# Nanobody substitutions against a Sphingomonadaceae SWIM-type domain-containing protein

The target, a SWIM-type domain-containing protein: MGAGHNEEKFKAAILLRSESKIWAEAKSEWELHLVYDDPSERACECGHQPIIQICVIRNKDNSNEAEVGNVCVHRFMKLASQRVLSVLKRVRWDLKKSLNPAALDLFARRGVISTEEKEDYLDYWRKRTNLTDEQKDQKNDINMRVIKYADEEAARLIANFAKHGLKPRL

The starting nanobody, numbered sequentially like the target: QVQLQESGGGLVQPGGSLRLSCAASGTTFSKGLLGWYRQAPGKERELVASIFYSGATVYAESVEGRFTISRDNVKNTLYLQMNSLKPEDTAMYYCRDFYSGSWGQGTQVTVSS

Structure prediction before any mutation:
Amino acid sequence: MGAGHNEEKFKAAILLRSESKIWAEAKSEWELHLVYDDPSERACECGHQPIIQICVIRNKDNSNEAEVGNVCVHRFMKLASQRVLSVLKRVRWDLKKSLNPAALDLFARRGVISTEEKEDYLDYWRKRTNLTDEQKDQKNDINMRVIKYADEEAARLIANFAKHGLKPRL
Amino acid sequence: QVQLQESGGGLVQPGGSLRLSCAASGTTFSKGLLGWYRQAPGKERELVASIFYSGATVYAESVEGRFTISRDNVKNTLYLQMNSLKPEDTAMYYCRDFYSGSWGQGTQVTVSS
Repeated sequence: MGAGHNEEKFKAAILLRSESKIWAEAKSEWELHLVYDDPSERACECGHQPIIQICVIRNKDNSNEAEVGNVCVHRFMKLASQRVLSVLKRVRWDLKKSLNPAALDLFARRGVISTEEKEDYLDYWRKRTNLTDEQKDQKNDINMRVIKYADEEAARLIANFAKHGLKPRL
Repeated sequence: QVQLQESGGGLVQPGGSLRLSCAASGTTFSKGLLGWYRQAPGKERELVASIFYSGATVYAESVEGRFTISRDNVKNTLYLQMNSLKPEDTAMYYCRDFYSGSWGQGTQVTVSS
């Protein structure tokens, strides 16, 4: 995919919401805030439709937020949205599967898990077997809290967007 | 391969109620997002209600307060309780498992006096 008209529109929309007017500086102001699947098949401002995988990004410098399609976030901002979306799907199917560092970082920043819980999890996240009973219990608890949080926030954002349309999607 | 089958549709008078069911065969629903869509003749398919595994729900504005989506994760069944039905609710209703991408074949709901 080339850097065409859609890229230019996307960058302009992000720059409008950024402190810097220089793309390289502006894109570093943003971090991944949430990922979710939106069951409504509405078109985004960029003209792409339907939008199924949504990323909420948050500007660290001014607290602005934007809802952006996963493809655009990955291509133009290089955020780890695909890694988070993928692992959440996997854990939903099987709570014995592990979250990855990208997801652990996100949900620690969101306050869903503590920094200590994130560090504990990082000690075992690569293991397929041989977890202690304590590690298994901790993983199950963390995974359930993360999924519950992700689902509840997604429902809230979908409902708010449908009702008000106050935050256009990019 | 997941096969989804809707049931519970029919003809009902305005103000009436129906309860739709969606059963999966071959495998279970995903532990992700499930939903009900509808399509009236000559119109695009639209989302009516959706439900996350955790129980969080989203409703289209046109049905909020009248329809209730639920899932029974033990019975592997999705439901749509439709109350206070109106002629504009007439449509083919479909269930969907978003993560598997599966659709049902649909069940007709007709609301007429």

Every structure and binding effect described here is computed, not measured.

## CDR1 at the target's Arg92

The first mutant carries K31I, replacing a CDR1 lysine that packs against the target's helical Arg92. Under this variant, interaction with the target is predicted to be favoured, and it becomes the running best. Ile31 touches target Arg92 and Leu95 and forms a backbone-to-backbone hydrogen bond with Arg92, although the binder's Tyr99 loses its hydrogen bond to that arginine. Reaching the nonpolar Leu95 may be what helps in this setting.

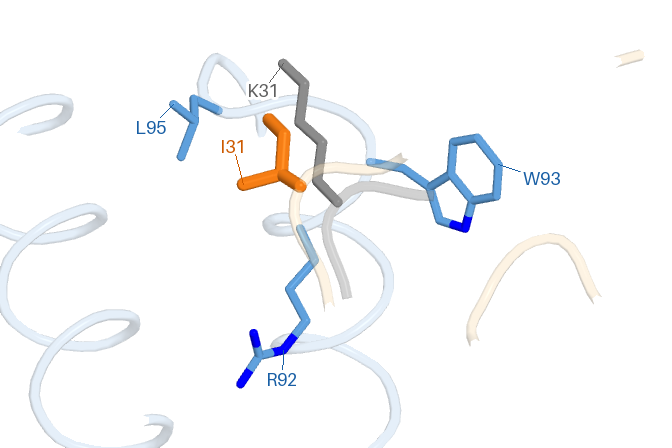
K31I beside target Arg92, Trp93 and Leu95, with the old side chain in gray, the new one in orange and target residues in blue. Here and below, any dashes link polar atoms that lie close in one sampled model; the text goes by what most predictions agree on, which may be fewer bonds.

## CDR2 and its neighbours along the Asp151 helix

S54G and T57S come together. Binder Ser54 rests against target Lys148 and Asp151, hydrogen bonding to Asp151 through both backbone and side chain, while Thr57 only grazes target Ala155. With the pair, the modelled complex seems more loosely bound. Neither new residue keeps a steady contact. The lost bonds to Asp151 are the likelier cause, though the substitutions are not separated.

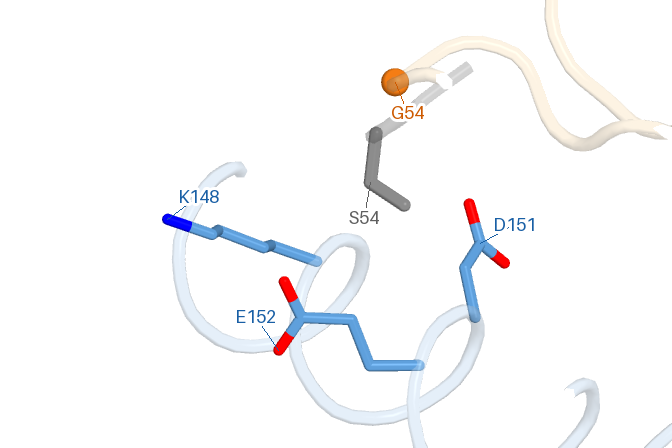
S54G beside target Lys148, Asp151 and Glu152.

The next mutant combines I31K, at the contact with target Arg92 and Leu95, with V58T, where valine lies against target Ala155 and Ile158. If both are introduced, binding is expected to weaken. Thr58 keeps the valine's partners, but Lys31 retains only packing on Arg92. The binder also loses Tyr53's contact with target Met144, Phe98's with target Asp37, and Ser54's backbone bond to Asp151. Undoing K31I plausibly accounts for some of the decline.

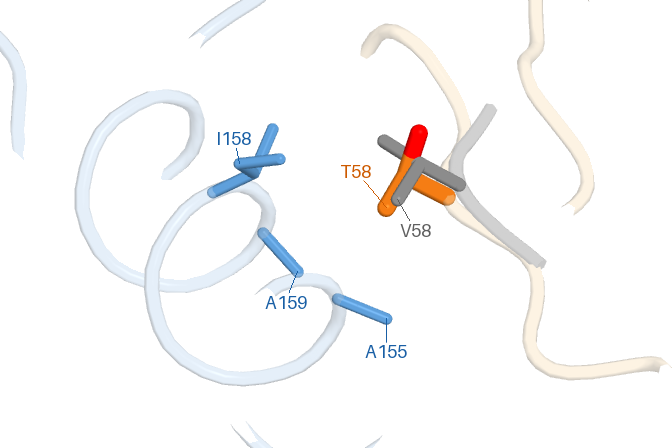
V58T beside target Ala155, Ile158 and Ala159.

A56V enlarges a binder alanine that touches target Glu152. Under this variant, the predicted interaction is disfavoured. Val56 still meets Glu152, but binder Ser54 leaves target Lys148 and binder Ser100 leaves target Trp93. A branched side chain may nudge the loop out of place without gaining a partner.

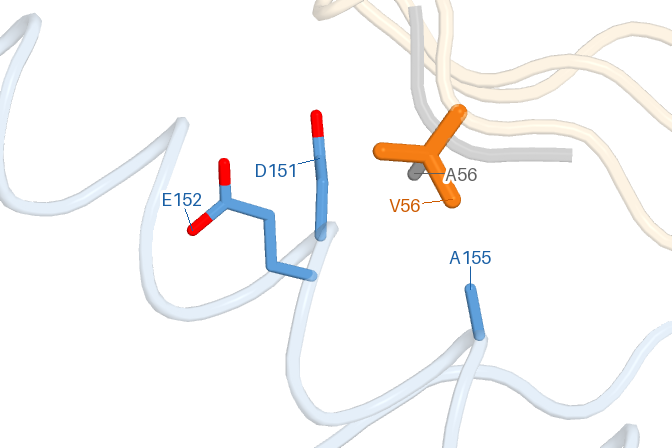
A56V beside target Asp151, Glu152 and Ala155.

F52L replaces the binder ring lying across target Asp151, Ala154 and Ala155. With leucine, the modelled complex seems far more loosely bound, and no reliable binding arrangement emerges. The small alanines probably leave a flat patch of helix that a ring covers well, so hydrophobicity alone appears insufficient.

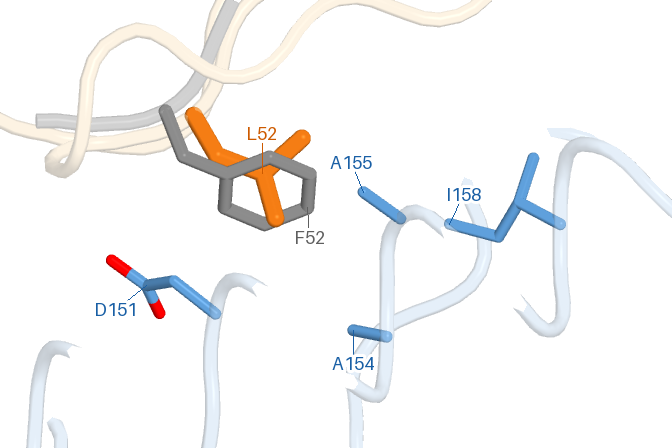
F52L beside target Asp151, Ala154, Ala155 and Ile158.

S30L and V58M enlarge two binder residues: Ser30, against target Trp93, and Val58, against target Ala155 and Ile158. If they are introduced, binding is predicted to weaken sharply. The nanobody's placement becomes too uncertain to read contacts from. Crowding is plausible at either site, and neither can be singled out.

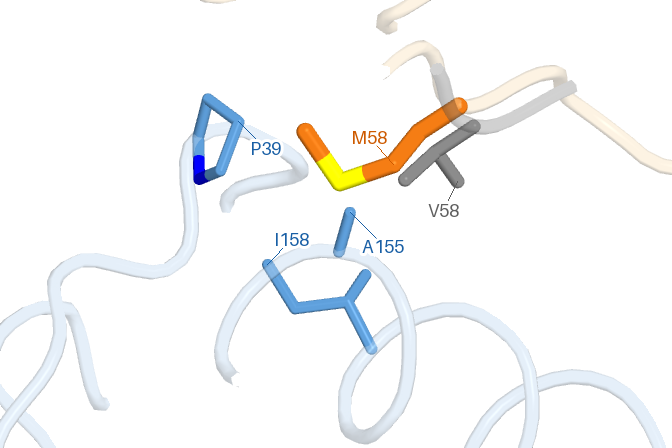
V58M beside target Pro39, Ala155 and Ile158.

V58T now appears alone, changing only the valine on target Ala155 and Ile158. Under this variant, the computed interaction is disfavoured. Thr58 touches the same residues and has nearly the same shape, so the likely cost is chemical: a hydroxyl replaces a methyl group against a nonpolar surface.

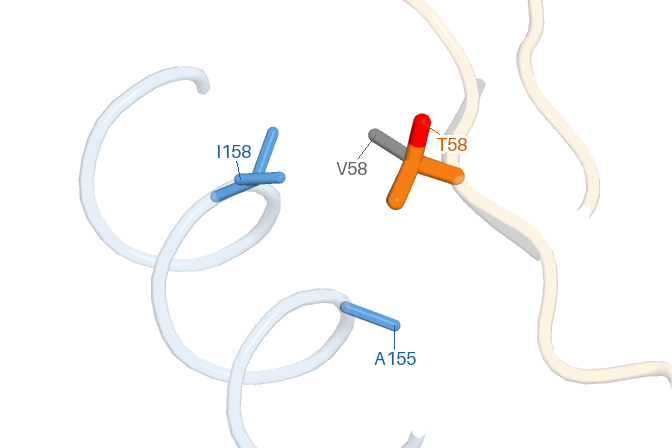
V58T beside target Ala155 and Ile158.

F52N removes the ring from target Asp151, Ala154 and Ala155, while S100P replaces a CDR3 serine touching target Trp93. With both, the modelled complex seems much more loosely bound and has no dependable arrangement. Losing the ring could suffice, as F52L suggests, so the proline's share is unknown.

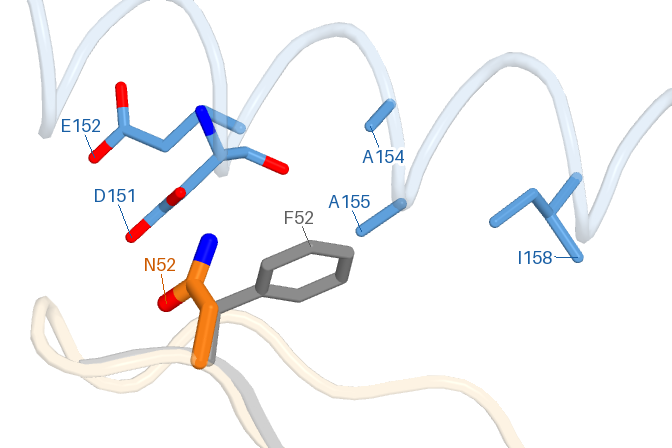
F52N, overlaid on the running best's pose, beside target Asp151, Glu152, Ala154, Ala155 and Ile158.

S54K replaces the serine that touches target Lys148 and hydrogen bonds to Asp151. If it is introduced, binding is expected to weaken. Lys54 lies against target Met144 and Lys148 and forms no salt bridge with Asp151. Like the earlier glycine, it gives up the serine's bonds, suggesting that a short, well-placed donor matters more than opposite charge.

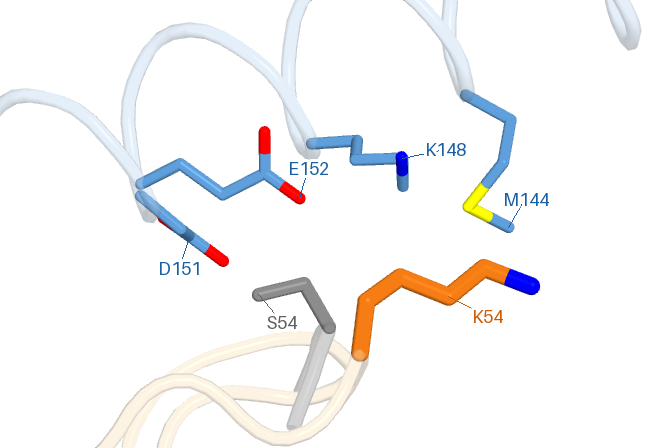
S54K beside target Met144, Lys148, Asp151 and Glu152.

## CDR1 along Arg92, Trp93 and Leu95

S30A and I31R alter the binder serine on target Trp93 and the isoleucine on target Arg92 and Leu95. Under this variant, the predicted interaction is essentially unaffected, and the K31I design remains the running best. Ala30 has no steady contact. Arg31 keeps both packing partners but lacks the backbone bond, while binder Tyr99 regains its hydrogen bond to Arg92. These changes may cancel, and position 31 evidently can accommodate a positive charge.

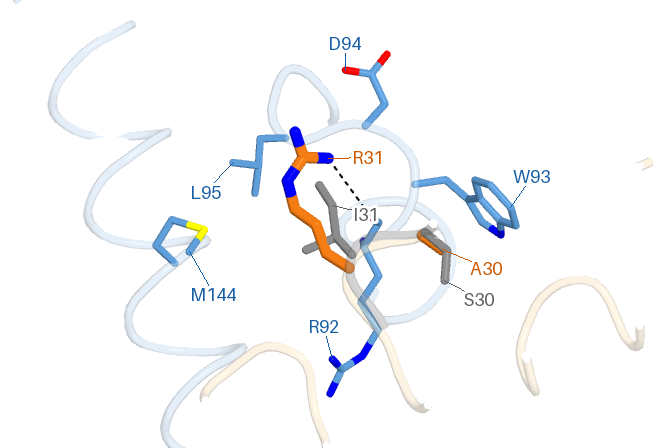
I31R and S30A beside target Arg92, Trp93, Asp94, Leu95 and Met144.

## The Pro39 loop and the adjoining helices

Y53F removes the hydroxyl from a CDR2 tyrosine touching target Met144, and F98L shrinks a CDR3 residue touching target Asp37, Pro39 and Ile52. With both, the modelled complex seems more tightly bound, and this mutant becomes the running best. Phe53 now meets target Arg92 and Ile147, Leu98 keeps Pro39 and Ile52, and binder Ser50 gains contact with Pro39. Binder Ile31 leaves Arg92 and Leu95 and sits against target Trp93, which binder Ser100 no longer touches. A less polar ring may settle better between the helices, or leucine may fit the loop better; the credit cannot be divided.

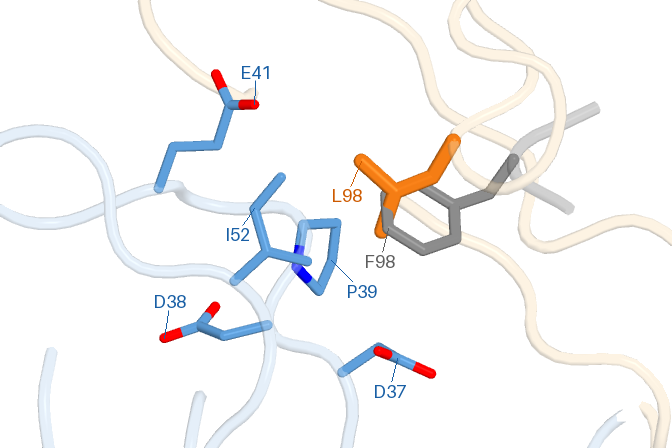
F98L beside target Asp37, Asp38, Pro39, Glu41 and Ile52.

S50P and L98M change two binder residues on target Pro39, of which Leu98 also reaches target Ile52. If they are introduced, binding is predicted to weaken greatly. Both still touch Pro39, but the nanobody shifts, Met98 misses Ile52, and binder Ser54 loses target Lys148. Proline may distort the backbone leading into CDR2, or flexible methionine may hold the loop less well.

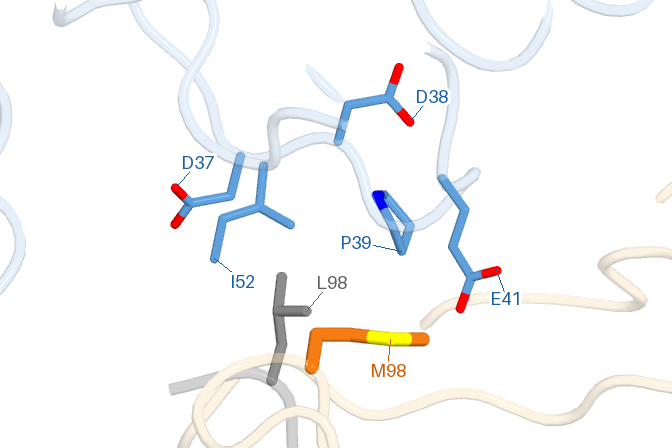
L98M beside target Asp37, Asp38, Pro39, Glu41 and Ile52.

## CDR1 and CDR2 across the two helices

I31K is paired with A56V, where Ile31 now touches target Trp93 and Ala56 touches target Asp151 and Glu152. Under this variant, the computed interaction is disfavoured. Lys31 packs against Arg92 and Trp93 and hydrogen bonds to the Trp93 backbone, and Val56 keeps the alanine's partners. However, binder Ser50, Phe53 and Ser54 lose target Pro39, Ile147 and Lys148, respectively. Valine is the likelier culprit, given its earlier showing alone.

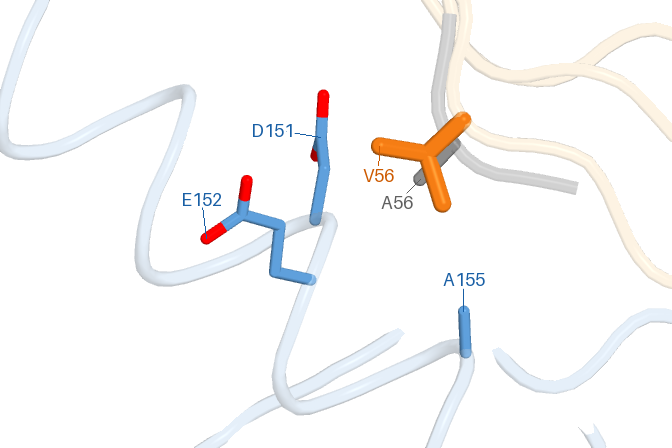
A56V beside target Asp151, Glu152 and Ala155.

F52K puts a positive charge in place of the ring on target Asp151, Ala154 and Ala155. With lysine, the modelled complex seems far more loosely bound, with no trustworthy placement. Nearby acidic residues apparently cannot compensate for the missing aromatic surface, consistent with the leucine and asparagine mutants.

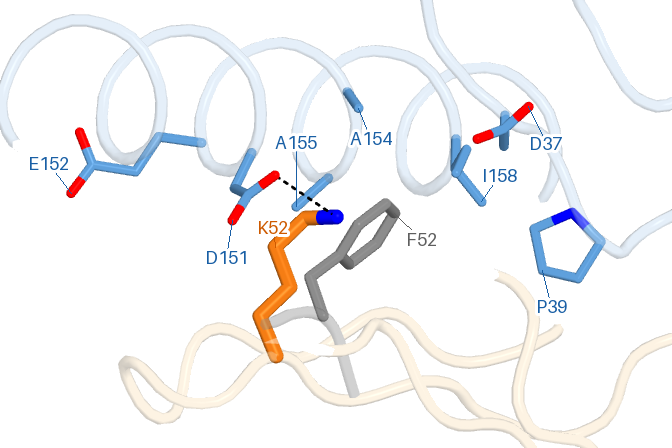
F52K beside target Asp37, Pro39, Asp151, Glu152, Ala154, Ala155 and Ile158.

F53Y restores the hydroxyl to the ring on target Arg92 and Ile147, while A56E replaces the alanine on target Asp151 and Glu152. If both are introduced, binding is expected to weaken. Tyr53 keeps Ile147 and makes a backbone hydrogen bond to Asp151, but loses Arg92. Glu56 adds target Ala155 while bringing its negative charge close to Glu152. Repulsion and lost ring packing are both plausible causes.

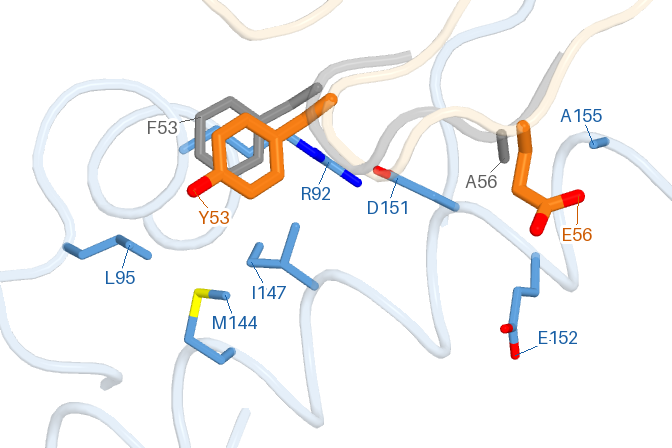
F53Y and A56E beside target Arg92, Leu95, Met144, Ile147, Asp151, Glu152 and Ala155.

## Polar contacts at Asp151 and Glu41

S54D replaces the serine bonded to target Asp151, and R96P replaces the CDR3 arginine in a salt bridge with target Glu41. Under this variant, the predicted interaction is strongly disfavoured, and no credible arrangement is found. Aspartate would face a like charge, while proline removes the salt bridge and may distort the base of CDR3. Either could be responsible.

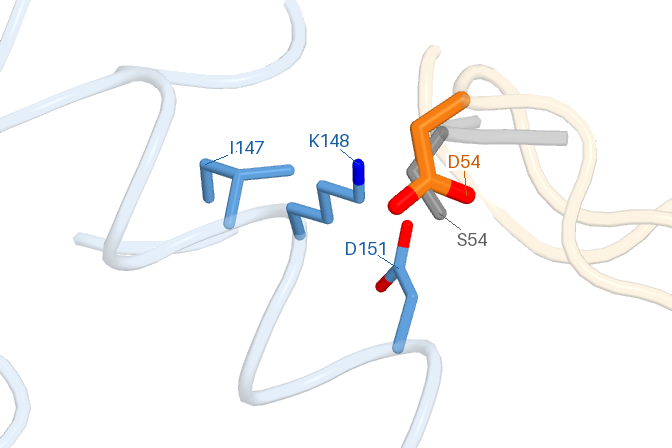
S54D, overlaid on the running best's pose, beside target Ile147, Lys148 and Asp151.

## CDR1 at Trp93

F29L changes a binder residue with no steady target contact, and I31K replaces the isoleucine on target Trp93. With both, the modelled complex seems more tightly bound, and this mutant becomes the running best. Lys31 packs against Trp93 and hydrogen bonds to its backbone, while binder Ser54 loses target Lys148. Leu29 makes no lasting contact either, so any contribution is probably indirect, through CDR1's shape. The new bond may help, but it also appeared alongside A56V, and neither substitution is isolated here.

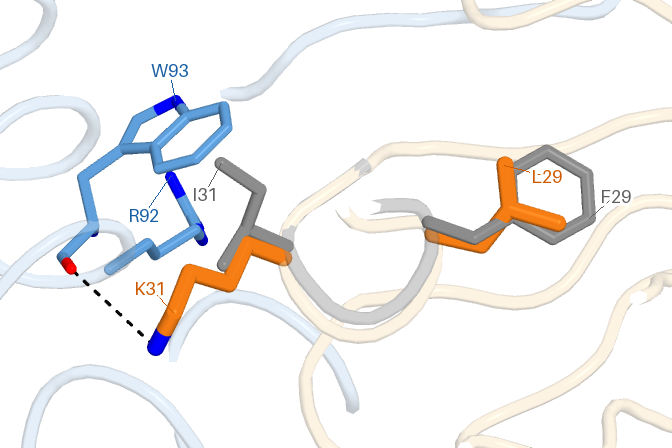
I31K and F29L beside target Arg92 and Trp93.

## The assembled interface

The best design overall carries F29L, Y53F and F98L, with position 31 back at its original lysine. It is predicted to bind far better than the start, with a confidently modelled interface.

Its sequence is: QVQLQESGGGLVQPGGSLRLSCAASGTTLSKGLLGWYRQAPGKERELVASIFFSGATVYAESVEGRFTISRDNVKNTLYLQMNSLKPEDTAMYYCRDLYSGSWGQGTQVTVSS

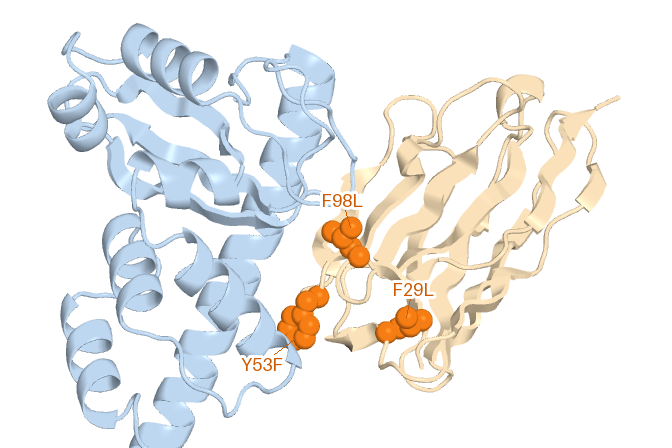
The whole final complex, with the target in pale blue, the binder in pale orange and side chains differing from the start as orange spheres.

## What the target wants

Along the target's Asp151 helix, the predictions favour an aromatic Phe52 over Ala154 and Ala155, a short hydrogen-bonding Ser54 at Asp151, a small Ala56 beside Glu152, and a compact, nonpolar Val58 on Ala155 and Ile158. The best design also sets Phe53 against target Arg92 and Ile147, though its support comes only from paired substitutions.

Around target Pro39, the favoured design uses Leu98, which also reaches Ile52, together with Ser50, Leu47 and a hydrogen bond from Tyr37 to the target backbone. Binder Arg96 pairs with target Glu41, and Tyr99 meets target Asp37, Lys89 and Arg92. None of these is tested alone. Position 31 depends on context: isoleucine is favoured in the starting design, while lysine bonded to the target's Trp93 backbone works alongside Leu29, Phe53 and Leu98.

The predictions argue most clearly against losing the ring at 52, replacing Ser54, enlarging Ala56 or making Val58 polar. Acidic residues near target Asp151 and Glu152, prolines at binder positions 50, 96 or 100, and bulkier residues at 30 and 58 also warrant caution, although that evidence comes entirely from double mutants.